Reading an antibody interface on a DUF1801 protein

The target is a DUF1801 domain-containing protein from Bacteroidota, possibly just one domain of it. Its site combines strands and loops, offering aromatic side chains, polar groups and exposed backbone.

Target sequence: MKKVYSIEEYIEINSHFSDALTTLRSLINSTELEETIKWSMPTYCLNGKNVLGLGAFKNHCCIWFHQGVF

The binder is an antibody Fv with a heavy chain (HC) and a light chain (LC). Numbering runs sequentially along each chain, and residues without an HC or LC label belong to the target.

Starting design: VH: EVQLVESGGGVVQPGRSLRLSCAASGFTFSNYGMHWVRQAPGKGLEWVAVIWVNSIQKYYADSVKGRFTISRDNSKSTLYLQMNNLRAEDTAVYYCARRLGTADELPFPFSGGLEYWGQGTLVTVSS VL: QSVLTQPPSVSAAPGQKVTISCSGSSSNIGDYDVSWYQQLPGTAPKLLIYDNNKRPSGIPDRFSGSKSGTSATLGITGLQTGDEADYYCGTFDDELFSKVFGGGTKLTVL

A model of the two together, with the target as the first chain:
């Protein structure tokens, strides 16, 4: 996986999903979650624990929830 | 000590169903993504499915999609594989496997090697 | 056909070195970390290498891994008869959105 150190960098290298990633980032940033990068993927934390992660792949743009936060 | 113990294998006819279980112990089950991997007799390893820590997000190999359902019960530290509409090519030893690293360490379900494996349970689909 | 290509077999004498290759594509090895597994006869697979070149606790340093481009290599030095096993590479493939394995390599120590 290509090393990235910021979410802006991540969106740039995954430009085929840039609109989806930007929209999701904006929605998540309206919450208390802390934005970070873990394993070169956008990761959102609360009190040092992962809550969700974002990923863009060749044919998929995905969110993973660490716990059932729905 | 980490242990994974599969059960529920057997001989069934094509078109039938089986449910596999994997009892986990020696670690906090709810912190790990869990996988099923199968191996046909005399053949190589084939990844089957993964279930994420939230028990909701699941991914399948194309060969089983629509027929198999992975699930987990975190309160019982148990992983399941419901296998429907079984075919001869589903004949294999089925392993449950725990990935290396917790979901807090490795936030992507497909990351990490498969660190711990059970000894497997044999499923034979035969006319 | 396996998504990742490995030689079907390799062999060498005790004390010697072998390498086992794993050939993939930009959708798997090119972008994602490789793991290697040892399967002794009649047993479950065991993780040997993760993240291309890292060893889990308890794996001796005579096992090594590397990755270049879309290929990965497992190196085994100081071969012992107990190293006779099947060896598999594995990684993520983002076109299939799946974990994938090589077809396996049988190592014979003669």
């Amino acid at each position: 996986m290509k090393k990235v150190y910021s979410i802006e960098e991540y969106i740039e290298i995954n430009s085929h999903f840039s609109d989806a990633l930007t929209t999701l980032r904006s929605l998540i940033n309206s919450t208390e979650l802390e934005e970070t990068i873990k394993w070169s993927m956008p990761t959102y934390c609360l009190n040092g624990k992962n809550v969700l992660g974002l990923g863009a792949f060749k044919n998929h743009c995905c969110i993973w929830f660490h716990q059932g936060v729905f | 000590e980490v242990q994974l113990v599969e059960s529920g294998g057997g001989v069934v006819q094509p078109g039938r169903s089986l449910r596999l279980s994997c009892a986990a112990s020696g670690f906090t089950f709810s912190n790990y993504g869990m996988h099923w991997v199968r191996q046909a007799p005399g053949k190589g390893l084939e990844w089957v499915a993964v279930i994420w820590v939230n028990s909701i997000q699941k991914y399948y190999a194309d060969s089983v999609k629509g027929r198999f359902t992975i699930s987990r019960d975190n309160s019982k530290s148990t992983l399941y594989l419901q296998m429907n509409n079984l075919r001869a090519e589903d004949t294999a030893v089925y392993y449950c496997a725990r990935r290396l690293g917790t979901a807090d360490e490795l936030p992507f379900p497909f990351s990490g090697g498969l660190e711990y494996w059970g000894q497997g349970t044999l499923v034979t689909v035969s006319s | 056909q396996s998504v990742l290509t490995q030689p079907p077999s390799v062999s060498a004498a005790p004390g010697q070195k072998v390498t086992i290759s794993c050939s993939g594509s930009s959708s798997n090895i090119g972008d994602y970390d490789v793991s290697w597994y040892q399967q002794l006869p009649g047993t479950a697979p065991k993780l040997l290498i993760y993240d291309n070149n890292k060893r889990p606790s308890g794996i001796p340093d005579r096992f090594s891994g590397s990755k270049s481009g879309t290929s990965a290599t497992l190196g085994i030095t100081g071969l012992q008869t107990g190293d006779e096993a099947d060896y598999y590479c594995g990684t993520f493939d983002d076109e299939l959105f799946s974990k994938v394995f090589g077809g396996g390599t049988k190592l014979t120590v003669l």

Every structure here is predicted, and every effect comes from comparing computed interfaces, not from measurement. Each mutant is built on, and compared with, the best design so far, called the working design. Substitutions arrive in groups, so explanations are inferences.

1. HC N54S, HC D104A and LC F97Q come first. HC Asn54 hydrogen-bonds to the Phe65 backbone and touches Gln67, HC Asp104 bonds to Asn50, and LC Phe97 packs against Phe57, His60 and Cys62. How does the predicted favourability of binding change? Result: it falls sharply, and the mutant is dropped. No reliable pose emerges. Losing both a carboxylate and an aromatic ring may weaken separate anchors.

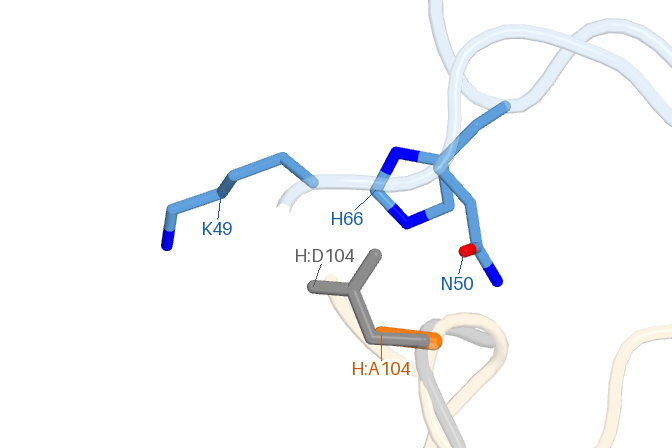
HC D104A near Lys49, Asn50 and His66, laid onto the earlier pose, with the old side chain gray, the new one orange and target residues blue. In every panel, a dashed line is a polar contact in that particular model; some don't hold up in repeat predictions, and the text doesn't count them.

2. LC Tyr32 rests on Met1, and LC Glu95 packs against Lys58 in a salt bridge. Assume LC Y32H and LC E95L are introduced. Is binding predicted to drop? Result: yes, so the working design stays. The complex cannot be placed confidently. Leucine has no charge to offer Lys58, a plausible cost.

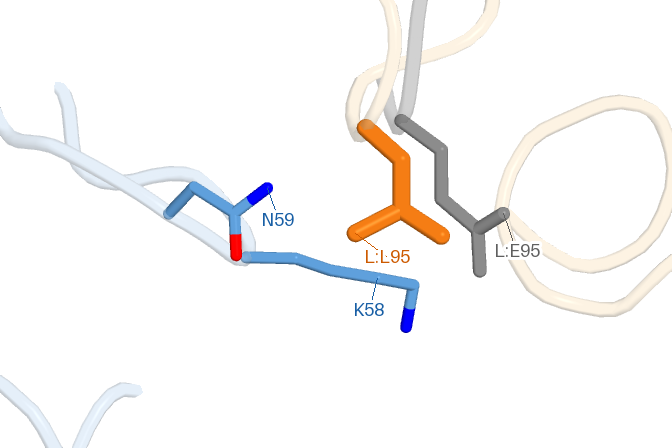
LC E95L beside Lys58 and Asn59.

3. Consider HC N54I, HC E105K and LC F92M. HC Asn54 meets Phe65 and Gln67, HC Glu105 has no lasting contact, and LC Phe92 lies against Phe57. Is this mutant predicted to be affinity-enhancing, affinity-reducing or neutral? Result: neutral, and it is not kept. HC Ile54 packs on Phe65 and Gly68, HC Lys105 grazes Trp39, and LC Met92 still covers Phe57. New packing may offset lost hydrogen bonds and reduced contact with Trp39.

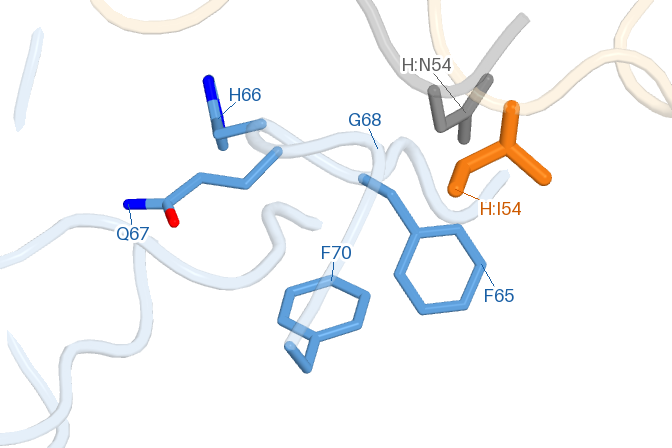
HC N54I beside Phe65, His66, Gln67, Gly68 and Phe70.

4. HC Tyr59 hydrogen-bonds to Trp64, HC Ser111 touches Trp39, and LC Asp94 sits against Phe57 and Lys58. Do HC Y59N, HC S111D and LC D94E make a better or worse predicted binder? Result: a worse one, which is discarded. Its pose is uncertain. Asparagine may not reach Trp64, and a new charge may sit poorly beside Trp39.

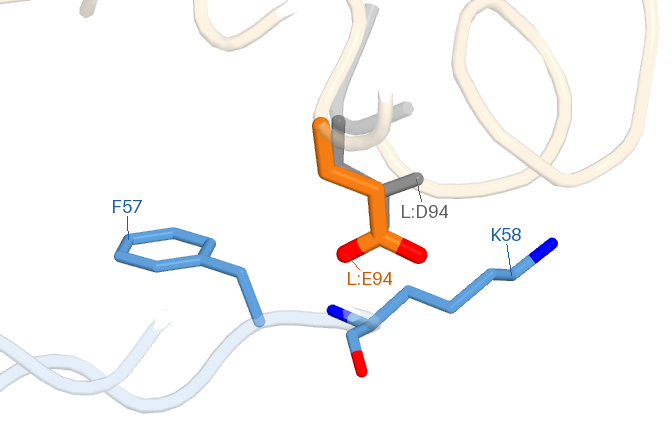
LC D94E beside Phe57 and Lys58.

5. Next are HC I56F, at a position without steady contact, HC D104G, at the Asn50 hydrogen bonds, and LC F97S, at the ring touching Phe57, His60 and Cys62. True or false: the mutant is predicted to bind less tightly. Result: true, and it is set aside. No dependable pose forms. As in mutant 1, HC Asp104 and LC Phe97 go together, so their roles cannot be separated.

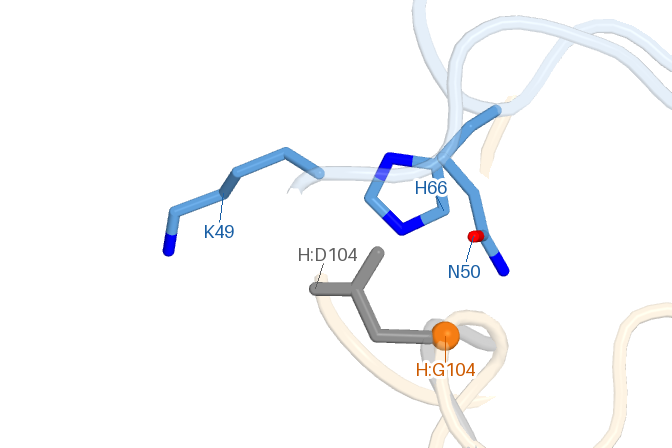
HC D104G near Lys49, Asn50 and His66, laid onto the earlier pose.

6. In CDR-H3, HC Ala103 bonds to Asn50 through its backbone, and HC Phe108 packs on Met41, Phe57 and Trp64. How do HC A103S and HC F108N affect the predicted favourability of binding? Result: it goes up, and this becomes the working design. HC Ser103 packs and hydrogen-bonds with His66, HC Asn108 retains only Trp64, and HC Pro107 picks up Met41. The added hydroxyl and reduced bulk may let the loop settle better, although HC Asn54 loses its bond to Phe65.

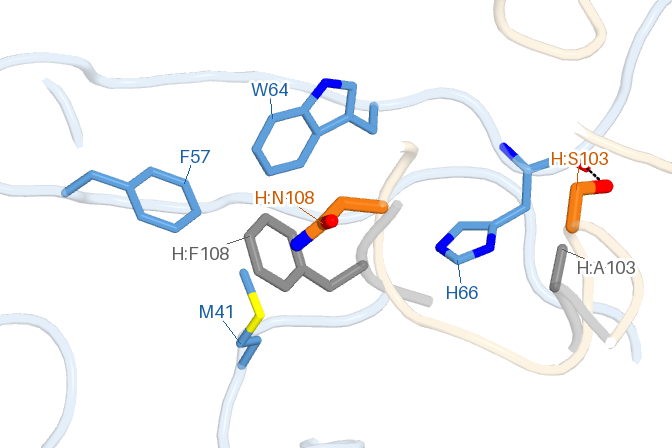
HC F108N and HC A103S with Met41, Phe57, Trp64 and His66.

7. HC Leu100 makes no steady contact, HC Leu106 skims Trp39, and LC Tyr32 now lies on Phe57. With HC L100S, HC L106F and LC Y32F, is binding predicted to drop? Result: no, it is predicted to rise, and all three carry forward. HC Ser100 stays off the target, and LC Phe32 keeps Phe57. The HC Phe106 backbone bonds to His66, and LC Asp94 gains a bond to the Lys58 backbone, suggesting subtle loop repositioning.

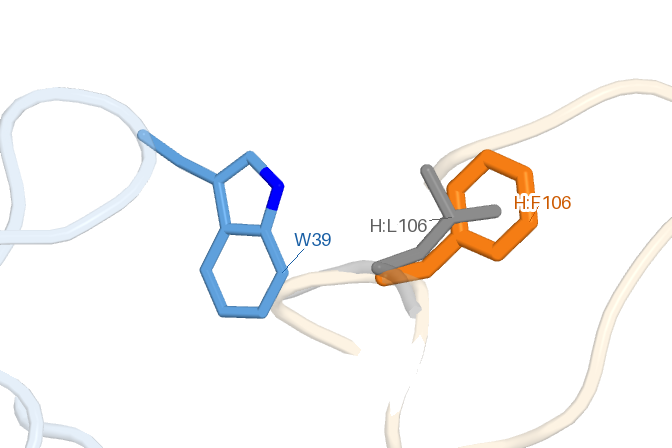
HC L106F beside Trp39.

8. HC V53I enlarges a residue touching Gly68, and HC F106M replaces one whose backbone bonds to His66. Is the predicted effect on affinity enhancing, reducing or neutral? Result: neutral, leaving the working design unchanged. HC Ile53 spreads over His66, Gln67 and Gly68, while HC Met106 preserves the backbone bond. HC Gln57 loses its bond to Phe65, perhaps cancelling the extra packing.

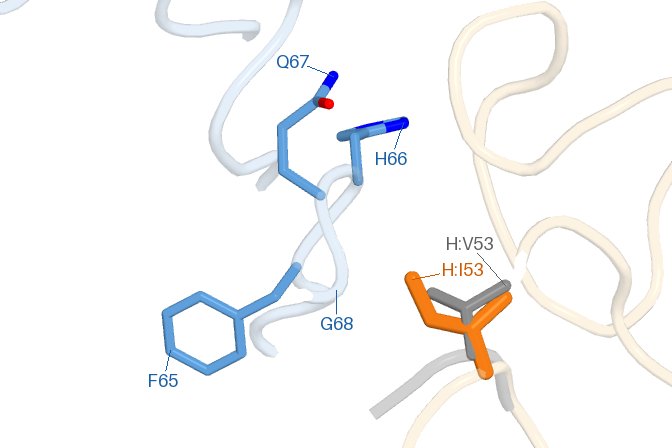
HC V53I beside Phe65, His66, Gln67 and Gly68.

9. HC Ser30 has no regular partner, while HC Ser103 and HC Phe106 both engage His66. Do HC S30R, HC S103G and HC F106Y give a better or worse predicted binder? Result: neither, so they are not adopted. HC Arg30 brushes Gln67, HC Gly103 keeps a backbone bond to His66, and HC Tyr106 brushes Trp39 and His66. HC Asp104 loses its Asn50 bonds, but new bonds to Phe65 and Met1 may compensate.

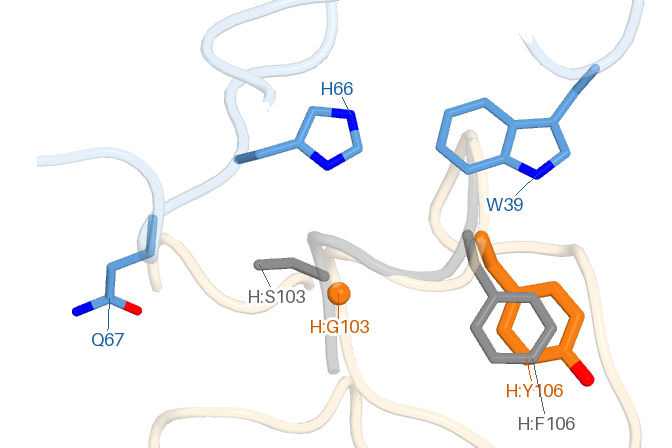
HC S103G and HC F106Y with Trp39, His66 and Gln67.

10. Take HC S30Y, LC G30L and LC F97V. HC Ser30 lacks a partner, LC Gly30 grazes Met1, and LC Phe97 covers Phe57 and His60. True or false: predicted binding weakens. Result: true, by a wide margin, and the mutant is dropped. HC Tyr30 reaches Phe70, but LC Leu30 finds no steady contact and LC Val97 holds only His60. Valine is probably too short to span the patch.

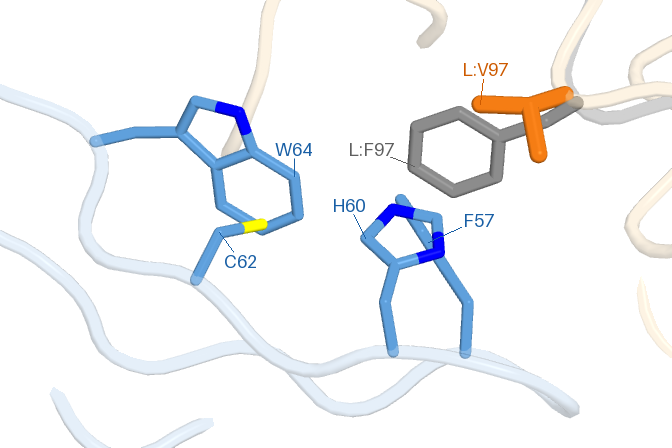
LC F97V with Phe57, His60, Cys62 and Trp64.

11. HC Val53 touches Gly68, HC Pro107 rests on Trp39, and LC Phe97 meets Phe57 and His60. What do HC V53S, HC P107L and LC F97Q do to the predicted favourability of binding? Result: it falls steeply, and none is kept. The antibody docks differently: HC Ser53 has no stable contact, HC Leu107 meets Phe65, and LC Gln97 reaches Lys3 and hydrogen-bonds to Ser40. The replaced nonpolar side chains likely help fix the original orientation.

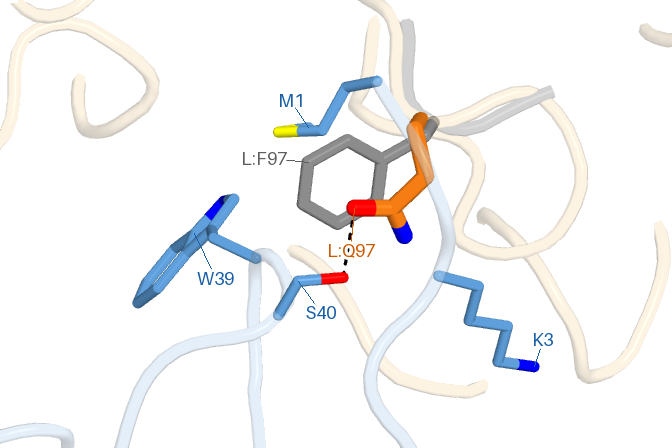
LC F97Q with Met1, Lys3, Trp39 and Ser40, the earlier binder laid onto the mutant's pose.

12. HC Ser30 and HC Ser55 lack steady contacts, and LC Glu95 packs and pairs with Lys58. Assume HC S30M, HC S55G and LC E95D are introduced. Is binding predicted to drop? Result: no, it is predicted to strengthen, giving a new working design. HC Met30 packs on Gly68 and Phe70, HC Gly55 stays clear, and LC Asp95 preserves the salt bridge. Flexible, nonpolar methionine plausibly extends the interface, though its share is not isolated.

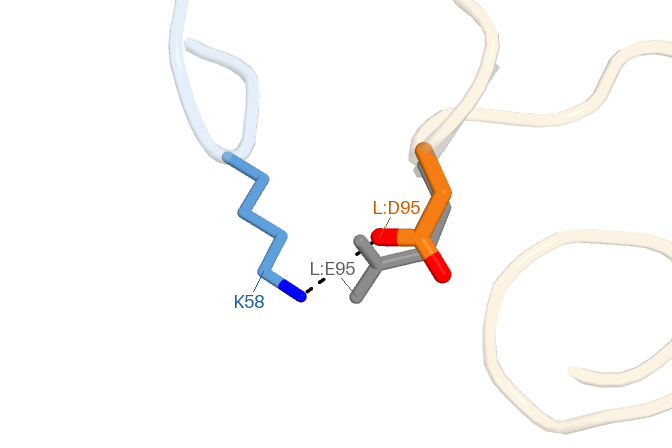
LC E95D beside Lys58.

13. HC S103R, HC D104S and LC F92G replace residues that engage His66, Asn50 and Phe57, respectively. Is the mutant predicted to be affinity-enhancing, affinity-reducing or neutral? Result: strongly affinity-reducing, and it is discarded. No trustworthy pose appears. Arginine may crowd a position that accommodates alanine, serine and glycine, while the other substitutions remove a carboxylate and nonpolar cover for Phe57.

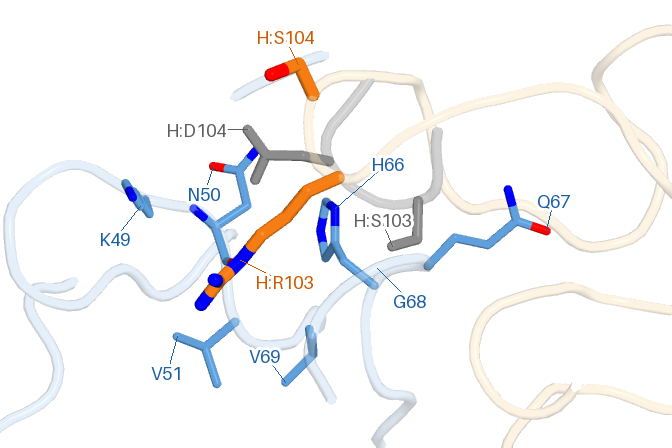
HC S103R and HC D104S with Lys49, Asn50, Val51 and His66 through Val69.

14. HC Met30 packs on Gly68 and Phe70, and HC Pro107 on Trp39 and Met41. Do HC M30S and HC P107F yield a better or worse predicted binder? Result: a much worse one, so the working design stands. HC Ser30 only grazes Phe70. HC Phe107 touches Trp39, Thr43, Asn50, Leu52, Gly53, Trp64 and His66, yet HC Ser103 loses part of its hold on His66. The large ring may displace its neighbours.

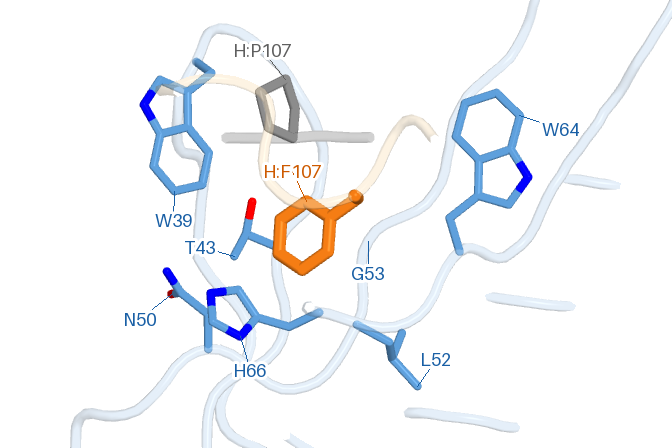
HC P107F among Trp39, Thr43, Asn50, Leu52, Gly53, Trp64 and His66.

15. Consider HC F106N, LC F92M and LC D94P. HC Phe106 now only brushes Trp39 and His66, LC Phe92 packs on Phe57, and LC Asp94 touches Phe57 and bonds to the Lys58 backbone. True or false: predicted binding is less tight. Result: true, far less, and the mutant is dropped. Its placement is unresolved. LC F92M appears in neutral mutant 3, so suspicion falls more on proline distorting CDR-L3 or asparagine replacing a hydrophobic residue.

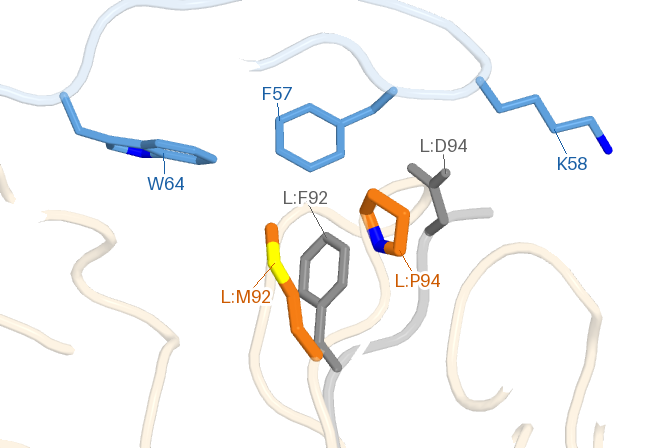
LC D94P and LC F92M with Phe57, Lys58 and Trp64.

16. HC F106L alters a light contact with Trp39 and His66, while LC D94N and LC D95S replace the acids beside Lys58. How does the predicted favourability of binding respond? Result: it goes down, and the working design remains. HC Leu106 and LC Asn94 reproduce the old contacts, but LC Ser95 scarcely reaches Lys58. Lost charge attraction is the likeliest cause, echoing mutant 2.

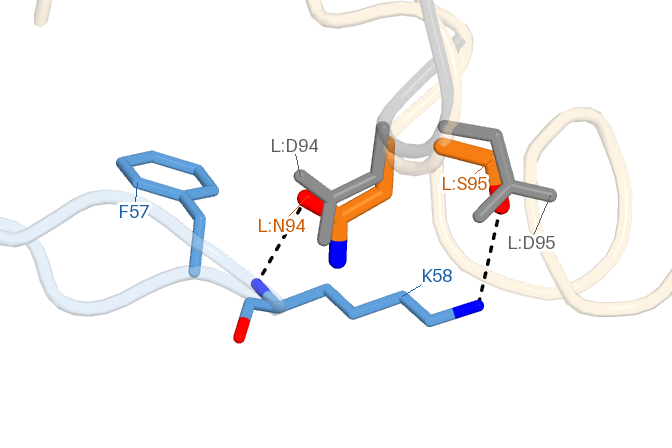
LC D94N and LC D95S beside Phe57 and Lys58.

17. HC Gln57 bonds to the Ile63 and Phe65 backbone and packs on Trp64. HC Pro107 touches Trp39 and Met41, and LC Phe32 touches Phe57. With HC Q57Y, HC P107F and LC F32Y, is binding predicted to drop? Result: yes, substantially, and none is retained. HC Tyr57 loses the Ile63 bond, and LC Tyr32 adds Met1. HC Phe107 again makes broad contact while HC Ser103 loosens from His66, supporting the crowding interpretation.

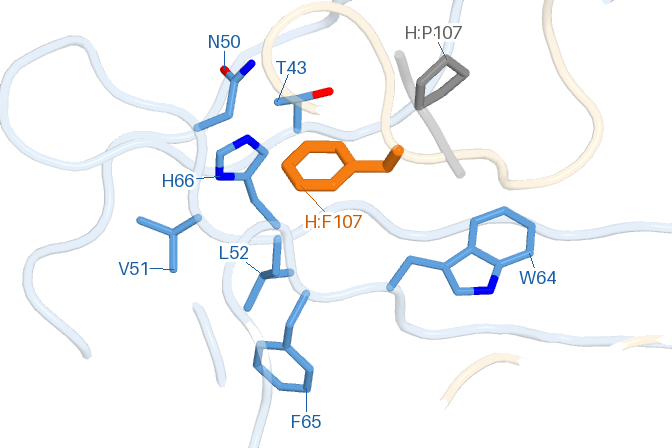
HC P107F among Thr43, Asn50, Val51, Leu52, Trp64, Phe65 and His66.

18. HC Gln57 bridges the Ile63 and Phe65 backbone, HC Asp104 grips Asn50, and HC Phe110 skims Trp64. Are HC Q57N, HC D104Y and HC F110L predicted to enhance affinity, reduce it or leave it level? Result: they reduce it greatly and are not kept. HC Asn57 misses Phe65. HC Tyr104 turns toward Lys49 and His66, holding Asn50 only through its own backbone. HC Leu110 packs on Phe57 and Trp64, apparently too little to repay the lost polar fit.

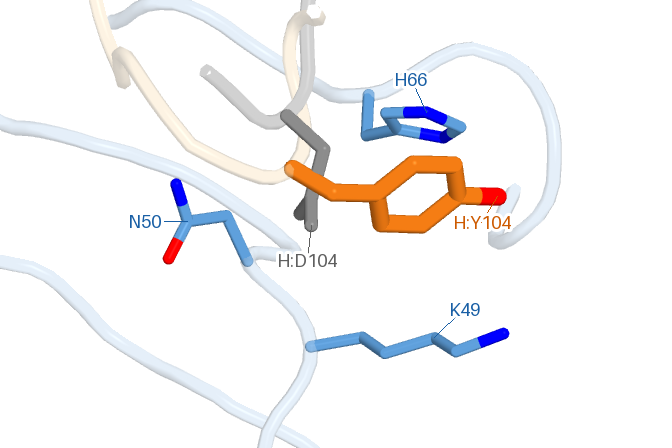
HC D104Y beside Lys49, Asn50 and His66.

The best design overall is mutant 12, carrying HC S30M, S55G, L100S, A103S, L106F and F108N with LC Y32F and E95D. It is predicted to bind far better than the start, with moderate confidence in the modelled interface.

Final design: VH: EVQLVESGGGVVQPGRSLRLSCAASGFTFMNYGMHWVRQAPGKGLEWVAVIWVNGIQKYYADSVKGRFTISRDNSKSTLYLQMNNLRAEDTAVYYCARRSGTSDEFPNPFSGGLEYWGQGTLVTVSS VL: QSVLTQPPSVSAAPGQKVTISCSGSSSNIGDFDVSWYQQLPGTAPKLLIYDNNKRPSGIPDRFSGSKSGTSATLGITGLQTGDEADYYCGTFDDDLFSKVFGGGTKLTVL

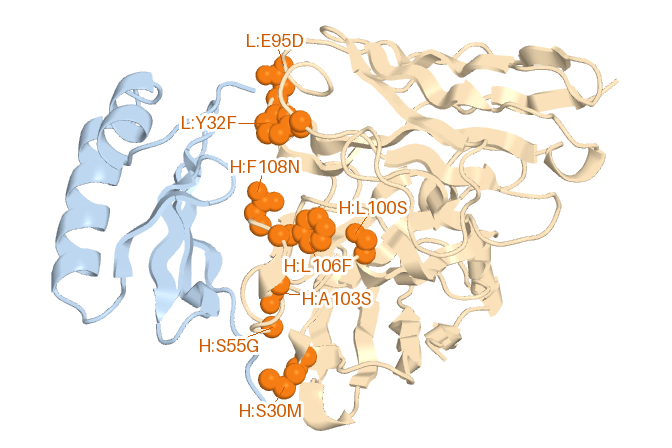
The final complex, with the target pale blue, the binder pale orange and side chains that differ from the start as orange spheres.

What does this target want? In the heavy chain, the predictions favour Gln57 along the Ile63 and Phe65 backbone, Tyr59 bonding to Trp64, a small residue at 103 beside His66, Asp104 facing Asn50, and compact Pro107 against Trp39 and Met41. Methionine at HC 30 appears useful for reaching Phe70. HC 106 tolerates several large, mostly nonpolar side chains, and HC 108 need not be aromatic.

In the light chain, they favour Phe97 across Phe57, His60 and Cys62, nonpolar cover for Phe57 from positions 32 and 92, and Asp94 with an acid at 95 beside Lys58. They disfavour bulk at HC 103 or 107, replacing HC Asp104, shrinking LC Phe97, and removing the charge near Lys58, even when contacts are gained elsewhere. These preferences all rest on grouped substitutions and remain experimentally untested.